User: One histidine stands out at this site, set in a target loop between a glutamate and a proline. The target is a PTS EIIB type-3 domain-containing protein from Enterococcus, and the binder is a minibinder of 89 residues.
Target sequence: MSIQNVLLLQEHPFKWNSPPRILANILKGEFDSNHLRIKVADYQKLKQQKVSANLILIEPTAKYLKPHVERLYGNQAKVEVMELNAYTALNAPLLIQQIQENLT
Starting binder: SLSPAERRRRRRRLRRHKFYVKDVWTPRLKELKRRLAAAEAGEPDPFLDDLDEDDKRLRIRVLRAVIRAIERHPRRAKVEIRILTRILG

Predicted starting complex, target first:
């Protein structure tokens, strides 16, 4: 499969204008998604459902979840924490750089 | 220096910074501070029912650190708003 699934993970269920949602919308609009599919989910959804992902980027506020997410998804996805500066500045170019460095 | 195209670019930047301060980071800071206060009070979080005590302590440290980092961003954005407002008249 040539499409890479990137999941932006937030701690709690979605609220409008969450930083992960805003970043996902910027990535979808500014960077060609022919090879990337950007998704947003919260940790509860990951526990309840099998979500497809090649890379999971955890929002920095939830970085303590990394071992838990690795336990659930580490055999199918690379699990990393979003770069703090990309998150706080909503810097989509920096986030896409992190995504590119971590996709196989 | 004040071409119509340059004024349009600077107005877009001004709108973006105002959006970040007003609609993104102010409400996000309020929410994170509420989560931190609840965690410090020992209140259970219904979405995080699988945390042990080490996780809970780490979460508190992480929330404090990220709140501090976010607070620096609205300050910088407010400076940019002030500068752009002066330039645009």
């Amino acid at each position: 499969m040539s499409i890479q699934n990137v999941l932006l993970l937030q701690e709690h269920p979605f609220k409008w204008n969450s930083p992960p949602r805003i970043l996902a919308n910027i990535l979808k609009g500014e960077f060609d998604s022919n090879h990337l599919r950007i998704k947003v989910a919260d940790y509860q959804k990951l526990k309840q459902q099998k979500v497809s992902a090649n890379l999971i980027l955890i929002e920095p506020t939830a970085k303590y979840l990394k071992p838990h997410v690795e336990r659930l998804y580490g055999n199918q996805a690379k699990v990393e924490v979003m770069e703090l500066n990309a998150y706080t500045a909503l810097n989509a170019p920096l986030l896409i750089q992190q995504i590119q460095e971590n996709l196989t | 220096s004040l071409s119509p195209a340059e004024r349009r670019r600077r107005r877009r930047r001004l709108r973006r910074h105002k959006f970040y301060v007003k609609d993104v980071w102010t409400p996000r800071l309020k929410e994170l501070k509420r989560r931190l206060a609840a965690a410090e009070a020992g209140e259970p979080d219904p979405f995080l029912d699988d945390l042990d005590e080490d996780d809970k302590r780490l979460r508190i440290r992480v929330l404090r650190a990220v709140i501090r980092a976010i607070e620096r961003h609205p300050r910088r954005a407010k400076v940019e708003i002030r500068i752009l407002t002066r330039i645009l008249g």
What does the binder do there?

Reply: The histidine is target His12, and binder residues Arg35, Asp45 and Phe47 all meet it. Arg35 also forms a salt bridge with target Glu11. Helix 1 of the binder carries Trp25 to target Pro19, Tyr87, Thr88 and Leu90, while helix 2 covers Thr61 and Tyr64. Every structure here, and every verdict of better or worse, is computed, not measured at the bench.

User: Take this design as the parent. Would the mutant with lysine in place of Arg28 (helix 1) and glutamate in place of Ile70 (helix 2) be a stronger or a weaker candidate for binding the target?

Reply: Weaker, by prediction, so the parent stays. Lys28 keeps everything Arg28 had: packing on target Pro19, a salt bridge with Glu59 and a hydrogen bond to Tyr87. Residue 70 only grazes the target in either form, but binder Trp25 loses its packing on Tyr87 and its hydrogen bond to the backbone of Thr88. A charged glutamate may suit this partly greasy patch less than isoleucine.

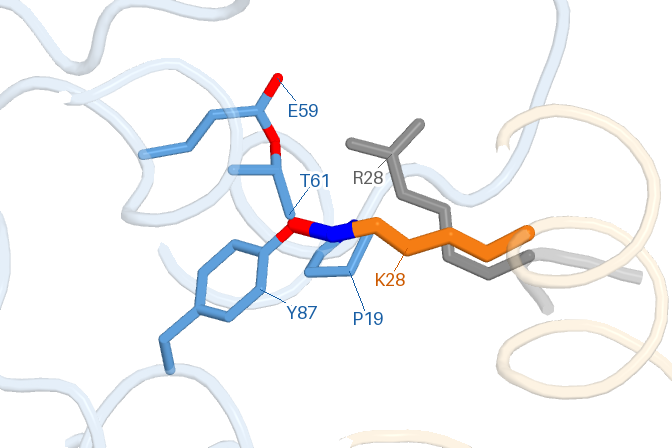
Lysine in place of Arg28, with the old side chain in gray, the new one in orange and target Pro19, Glu59, Thr61 and Tyr87 in blue. Only one of the repeated predictions is pictured each time, with dashes for its possible hydrogen bonds; a bond that most other predictions lack is treated as absent in the text.

User: How would predicted binding shift, if at all, with histidine in place of Val24 (helix 1) and tyrosine in place of Arg59 (helix 2)?

Reply: It shifts downward, by a large margin, and the parent is unchanged. In the parent, Val24 packs on target Ile22, while Arg59 pairs with Glu11 and both packs on and hydrogen-bonds to Tyr64. The mutant's placement is too uncertain to read new contacts from. One likely factor is that tyrosine has no positive charge to offer Glu11.

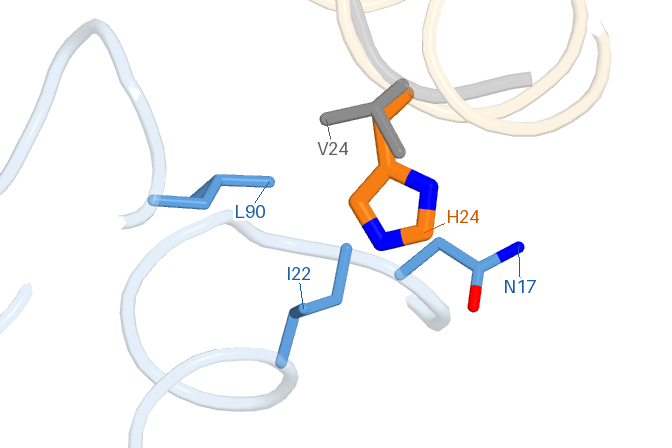
Histidine in place of Val24, laid onto the earlier design's pose, near target Asn17, Ile22 and Leu90.

User: Does putting isoleucine in place of Tyr20 (helix 1) and arginine in place of Leu63 (helix 2) render the binder less effective at binding the target?

Reply: Yes, much less effective, according to the model; the parent stands. Tyr20 packs on target Leu90, whereas Ile20 only brushes Thr88 and Ala89. Arg63 gains a salt bridge with Glu11, but the binder shifts, and Arg35 and Arg59 both lose theirs with that same residue. The new charge seems to displace existing pairings more than it adds to them.

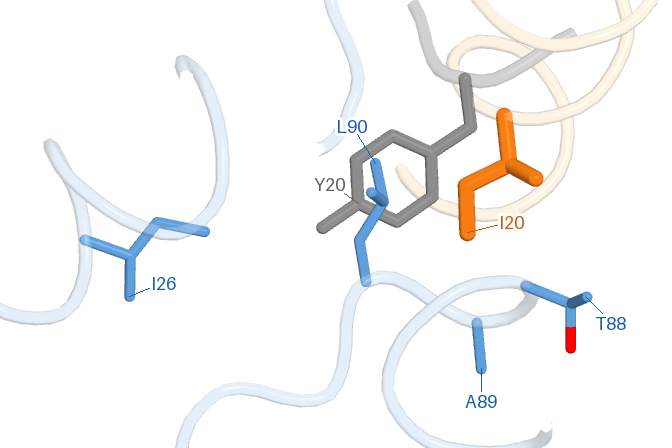
Isoleucine in place of Tyr20, near target Ile26, Thr88, Ala89 and Leu90.

User: Could tyrosine in place of both Arg28 (helix 1) and Val62 (helix 2) weaken the interaction with the target?

Reply: Unlikely; it is predicted to strengthen it, and this mutant becomes the parent. Tyr28 gives up the salt bridge with target Glu59 and the bond to Tyr87, but hydrogen-bonds to Glu59 and packs on Ser18 and Pro19. Tyr62 keeps Val62's packing on Thr61 and Lys63 and adds Tyr64. The broad aromatic rings probably help cover these surfaces, though the two replacements can't be credited separately.

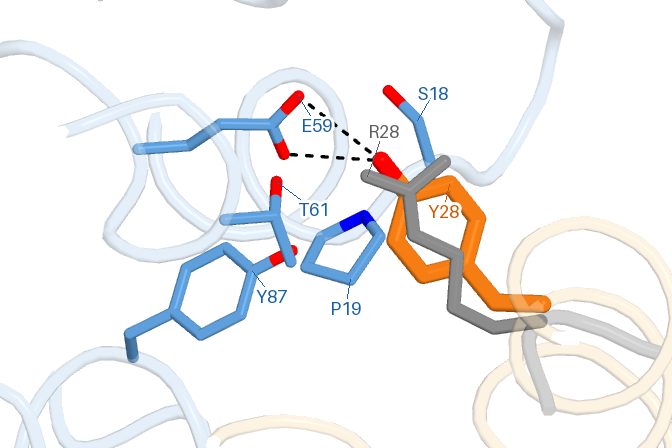
Tyrosine in place of Arg28, near target Ser18, Pro19, Glu59, Thr61 and Tyr87.

User: From that parent, would serine in place of Trp25 (helix 1) and tyrosine in place of Asp55 (start of helix 2) make a stronger or a weaker candidate?

Reply: Weaker, it seems, so the parent holds. Trp25 packs on target Thr88 and Leu90; Ser25 makes no steady contact. Asp55 packs on and hydrogen-bonds to His68, while Tyr55 packs on Tyr64 instead. The binder also shifts, and Tyr20 comes off Leu90. Serine is probably too small to fill the tryptophan's place.

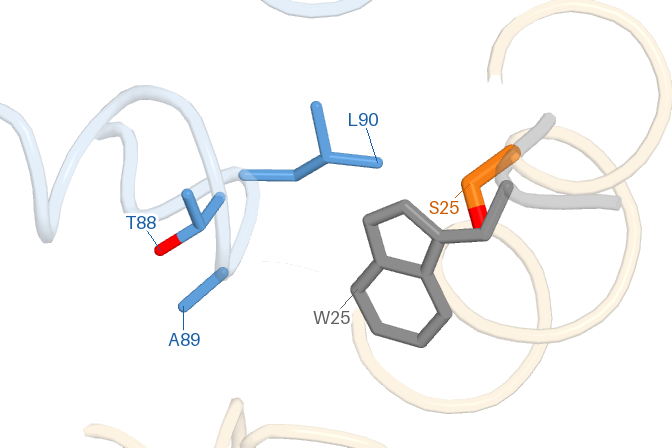
Serine in place of Trp25, near target Thr88, Ala89 and Leu90.

User: How does predicted binding shift, if at all, with asparagine in place of Tyr20 (helix 1) and glycine in place of Phe47 (the connecting loop)?

Reply: It shifts upward, and both replacements carry forward into a new parent. Asn20 loses Tyr20's packing on target Leu90. Gly47 loses Phe47's packing on His12 and Pro13, but its backbone now hydrogen-bonds to Gln44 and Lys47. Elsewhere, Arg16 gains a salt bridge with Glu30, and Trp25 regains Tyr87. Losing the bulky ring may let the loop's backbone come closer, though the pair was only modelled together.

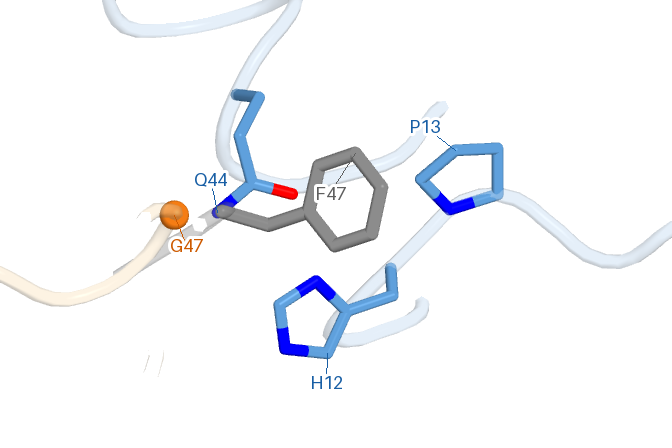
Glycine in place of Phe47, near target His12, Pro13 and Gln44.

User: Does methionine in place of Leu32 (helix 1), with arginine in place of Leu63 (helix 2), render this parent less effective?

Reply: Yes, far less effective by prediction, and the parent remains. Met32 still packs on target Thr61, as Leu32 did. Arg63 trades its packing on Thr61 for a salt bridge with Glu11 and a hydrogen bond to Tyr64. The binder shifts, and Trp25 loses Leu90. As Met32 keeps its contact, Arg63 is the likelier problem: a charge where a greasy side chain had sat.

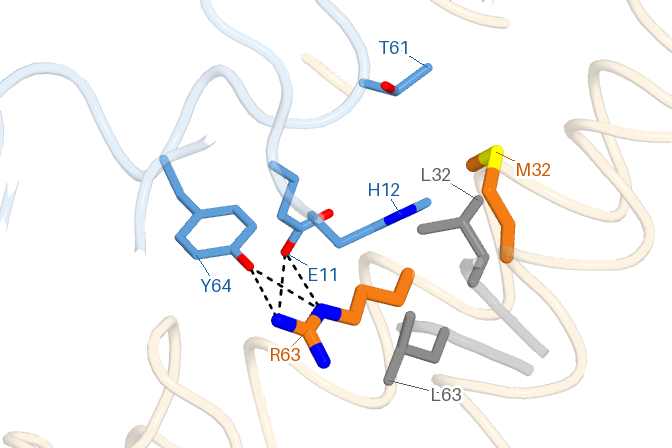
Arginine in place of Leu63 and methionine in place of Leu32, with the old binder laid onto the new pose, near target Glu11, His12, Thr61 and Tyr64.

User: Could glutamine in place of Val21 and phenylalanine in place of Leu32, both in helix 1, weaken the interaction?

Reply: Yes, it likely weakens it, so neither is kept. Val21 packs on target Ala89; Gln21 hydrogen-bonds to that residue's backbone instead. Phe32 keeps the packing on Thr61. Val24 and Trp25 both lose Leu90, and Arg16 loses Glu30. A polar side chain may fit this greasy edge less well than valine.

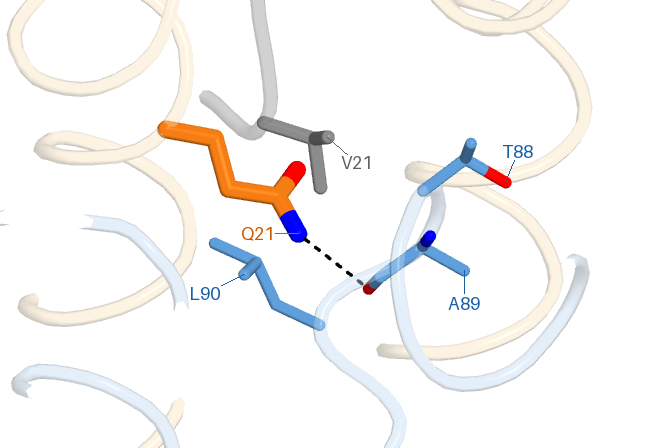
Glutamine in place of Val21, near target Thr88, Ala89 and Leu90.

User: Would histidine in place of Asp45 (loop) and glutamate in place of Asp55 (helix 2) give a stronger or a weaker candidate?

Reply: Weaker, and by a wide margin in the predictions; the parent is retained. His45 keeps Asp45's hydrogen bond to target His12, packs on it too, and removes a negative charge from near Glu11. Glu55, however, loses all of Asp55's steady contact with Tyr64 and His68, and the binder shifts. The longer acid may not fit where the shorter one does.

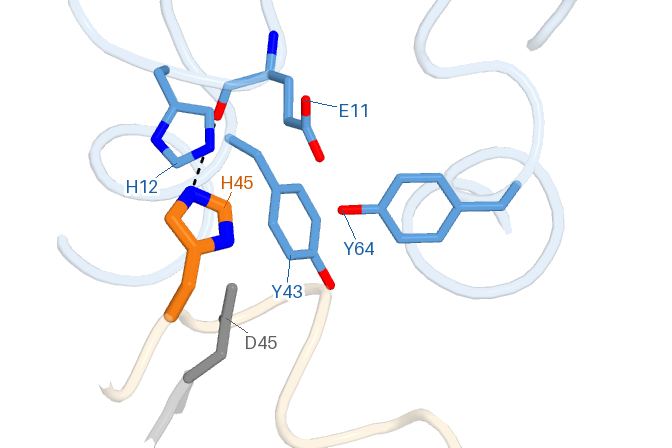
Histidine in place of Asp45, with the old binder laid onto the new pose, near target Glu11, His12, Tyr43 and Tyr64.

User: How might binding shift, if at all, with aspartate in place of Gly47 and phenylalanine in place of Leu48, neighbors in the loop?

Reply: It is expected to shift downward, leaving the parent as it was. Asp47 packs on target Gln44 but loses the backbone hydrogen bonds Gly47 made to Gln44 and Lys47. Phe48 keeps Leu48's packing on Glu11, His12 and Tyr43 and adds Leu65. Farther off, Arg16 loses its salt bridge with Glu30. Extra packing at 48 evidently doesn't make up for the rest, perhaps because the added side chain at 47 disturbs the backbone.

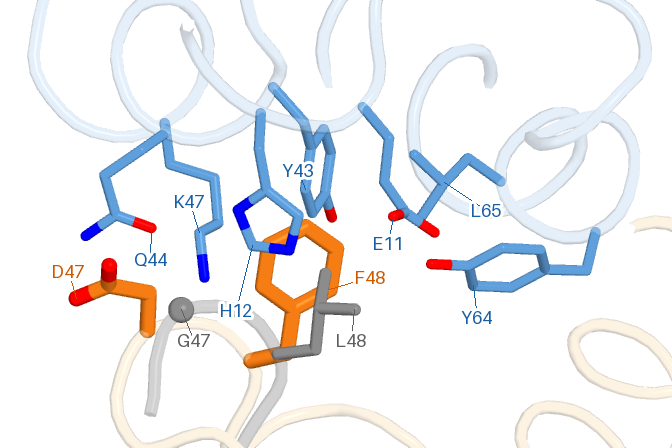
Phenylalanine in place of Leu48 and aspartate in place of Gly47, near target Glu11, His12, Tyr43, Gln44, Lys47, Tyr64 and Leu65.

User: Does asparagine in place of Asp55, with leucine in place of Val79, both in helix 2, render the binder less effective?

Reply: Yes, less effective, the model suggests, and the parent stays. Asn55 keeps the hydrogen bond to target His68 and the packing on Tyr64, but no longer packs on His68. Leu79 loses Val79's packing on Leu90. The binder shifts, and His73 loses its packing on Thr88. Asparagine is close to aspartate in size but lacks its charge, which may matter beside His68.

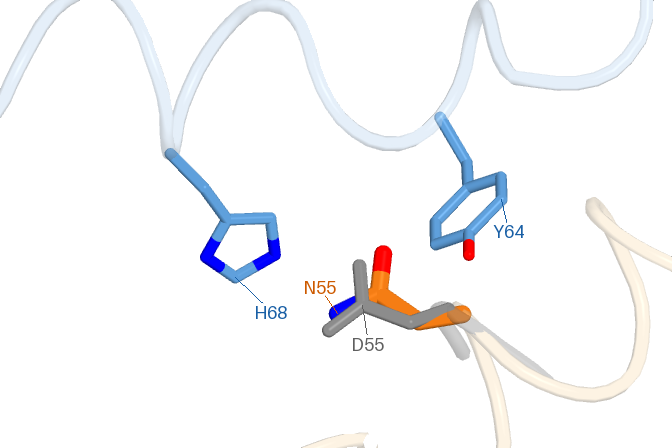
Asparagine in place of Asp55, near target Tyr64 and His68.

User: Could glycine in place of Arg35 (helix 1) and alanine in place of Leu58 (helix 2) weaken the interaction?

Reply: Yes, it probably weakens it, and the parent is kept. Arg35 has a salt bridge with target Glu11 and packs on His12; Gly35 does neither. Leu58 packs on Tyr64, which Ala58 scarcely reaches. Phe19 gains Ile22 and Val66 gains Leu84, without rescuing the prediction. Both replacements cut away side chain that the target was using.

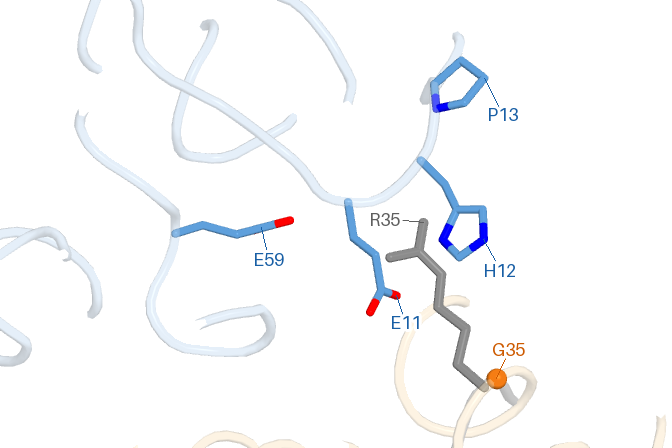
Glycine in place of Arg35, near target Glu11, His12, Pro13 and Glu59.

User: Would phenylalanine in place of Leu48 and proline in place of Asp50, both in the loop, be a stronger or a weaker candidate?

Reply: Weaker, as predicted, so the parent is unchanged. This time Phe48 packs only on target His12, losing Glu11 and Tyr43. Asp50 hydrogen-bonds to Tyr43 and forms a salt bridge with Lys47; Pro50 makes no steady contact. Proline has no charge to offer the lysine, which plausibly accounts for part of the drop.

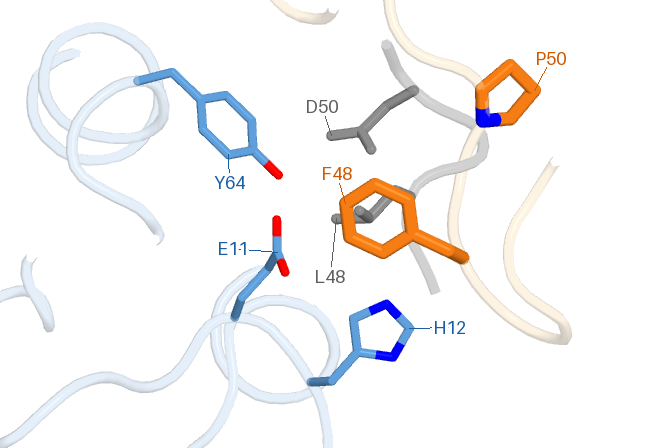
Phenylalanine in place of Leu48 and proline in place of Asp50, with the old binder laid onto the new pose, near target Glu11, His12 and Tyr64.

User: How does predicted binding shift, if at all, with alanine in place of Arg35 (helix 1) and glutamate in place of Asp55 (helix 2)?

Reply: It shifts sharply downward, and the parent survives. Ala35 loses both the salt bridge with target Glu11 and the packing on His12. Glu55 here keeps its hydrogen bond to His68 and its packing there, but loses Tyr64. Trp25 also loses its hydrogen bond to the backbone of Thr88. The missing positive charge opposite Glu11 is a likely contributor.

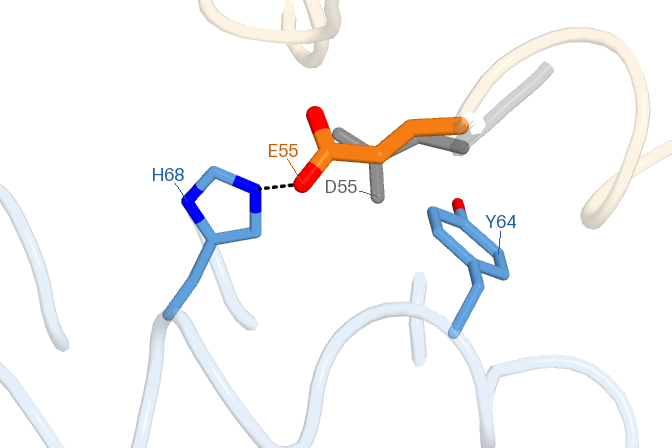
Glutamate in place of Asp55, near target Tyr64 and His68.

User: Does serine in place of His73, with leucine in place of Pro74, both in helix 2, render the binder less effective?

Reply: No, more effective by prediction, and the mutant becomes the new parent. Ser73 keeps the hydrogen bond to the backbone of target Thr88 and some packing there, but loses a second bond to Thr88 and the packing on Ala89. Residue 74 has no steady contact before or after. Phe19 gains Ile22, Asn20 gains Leu90 and Val24 gains Pro19, while Asp55 loses Tyr64. The contacts don't clearly explain the improvement.

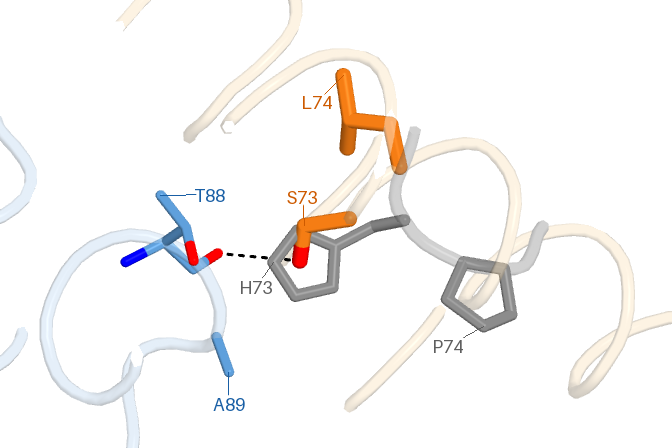
Serine in place of His73 and leucine in place of Pro74, near target Thr88 and Ala89.

User: Could aspartate in place of Glu31 (helix 1) and lysine in place of Ala69 (helix 2) weaken the interaction?

Reply: Unlikely; it should stay about the same, and the parent is not replaced. Asp31 packs on target Phe14 just as Glu31 does. Lys69 keeps Ala69's packing on Leu84 and adds Thr88 and a hydrogen bond to Asn85. Meanwhile, Arg35 swaps its salt bridge with Glu11 for a hydrogen bond to His12. The gains and the loss may roughly cancel.

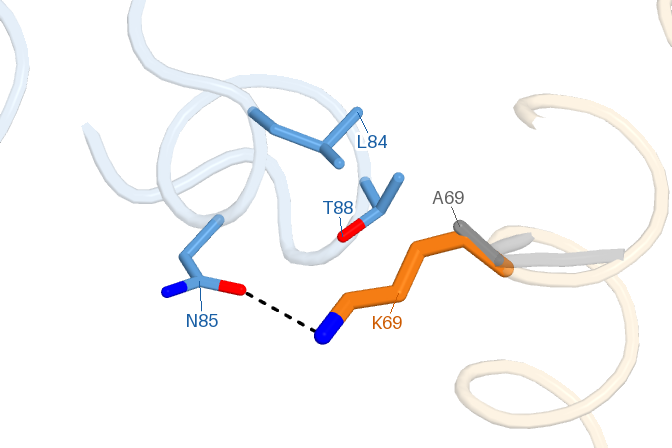
Lysine in place of Ala69, near target Leu84, Asn85 and Thr88.

User: Would asparagine in place of Tyr28 (helix 1) and valine in place of Leu48 (loop) be a stronger or a weaker candidate?

Reply: Weaker, the predictions say, so the parent stays. Tyr28 packs on target Phe14, Ser18 and Pro19 and hydrogen-bonds to Glu59. Asn28 keeps only Pro19 and gains a hydrogen bond to the backbone of Asn17. Val48 holds on to Glu11 and His12 but loses Tyr43. Both new side chains are smaller, and probably cover less of the target.

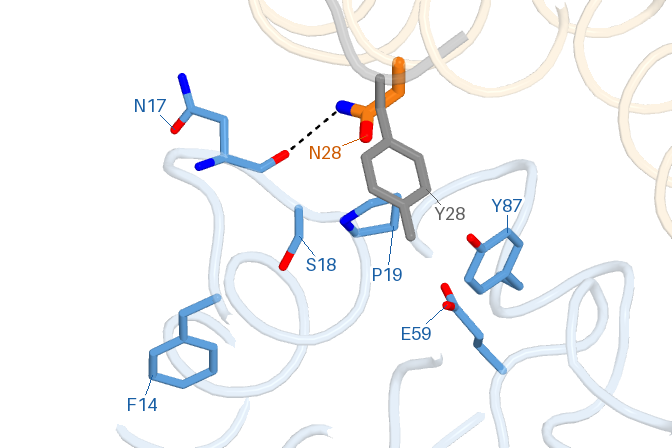
Asparagine in place of Tyr28, near target Phe14, Asn17, Ser18, Pro19, Glu59 and Tyr87.

User: Which design comes out on top, and what does this target want from a binder?

Reply: The best is the parent just used, with Asn20, Tyr28, Gly47, Tyr62, Ser73 and Leu74. It is predicted to be far better than the start.
Final binder: SLSPAERRRRRRRLRRHKFNVKDVWTPYLKELKRRLAAAEAGEPDPGLDDLDEDDKRLRIRYLRAVIRAIERSLRRAKVEIRILTRILG

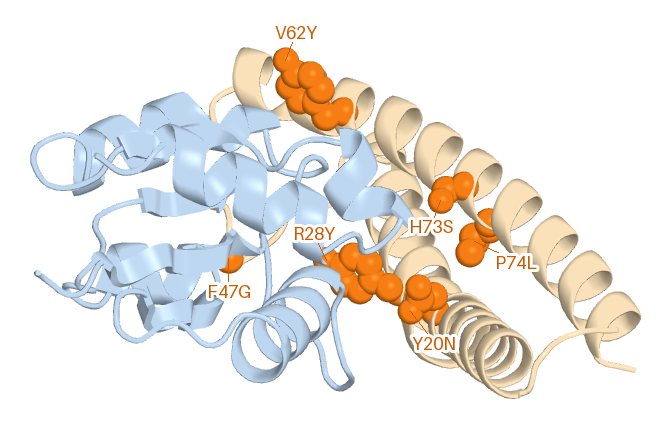
The whole final complex, with the target in pale blue, the binder in pale orange and the side chains that differ from the start as orange spheres.

Every mutant carried two replacements, so these lessons are what the predictions favor, not proof about single positions. In helix 1, they favor a large aromatic at 25, against target Pro19, Tyr87, Thr88 and Leu90, and tyrosine at 28, over Phe14, Ser18 and Pro19 with a hydrogen bond to Glu59. Position 35 wants arginine, for Glu11 and His12; glycine and alanine there both came with losses.

In the loop, they favor glycine at 47, leucine at 48 rather than phenylalanine or valine, and an acid at 50 for Lys47 and Tyr43. At the start of helix 2, aspartate at 55 suits His68: tyrosine, asparagine and glutamate all sat in weaker mutants. Farther along, position 63 wants a greasy side chain against Thr61, and tyrosine at 62 and serine at 73 belong to improved pairs. Position 69 looks tolerant.

What to avoid is trimming the side chains that grip Glu11, His12 and Thr88, or adding an arginine at 63 to chase Glu11. Both mutants with that arginine were predicted to be far worse, even though it formed the salt bridge each time. A new contact is worth little if the rest of the interface moves to make it.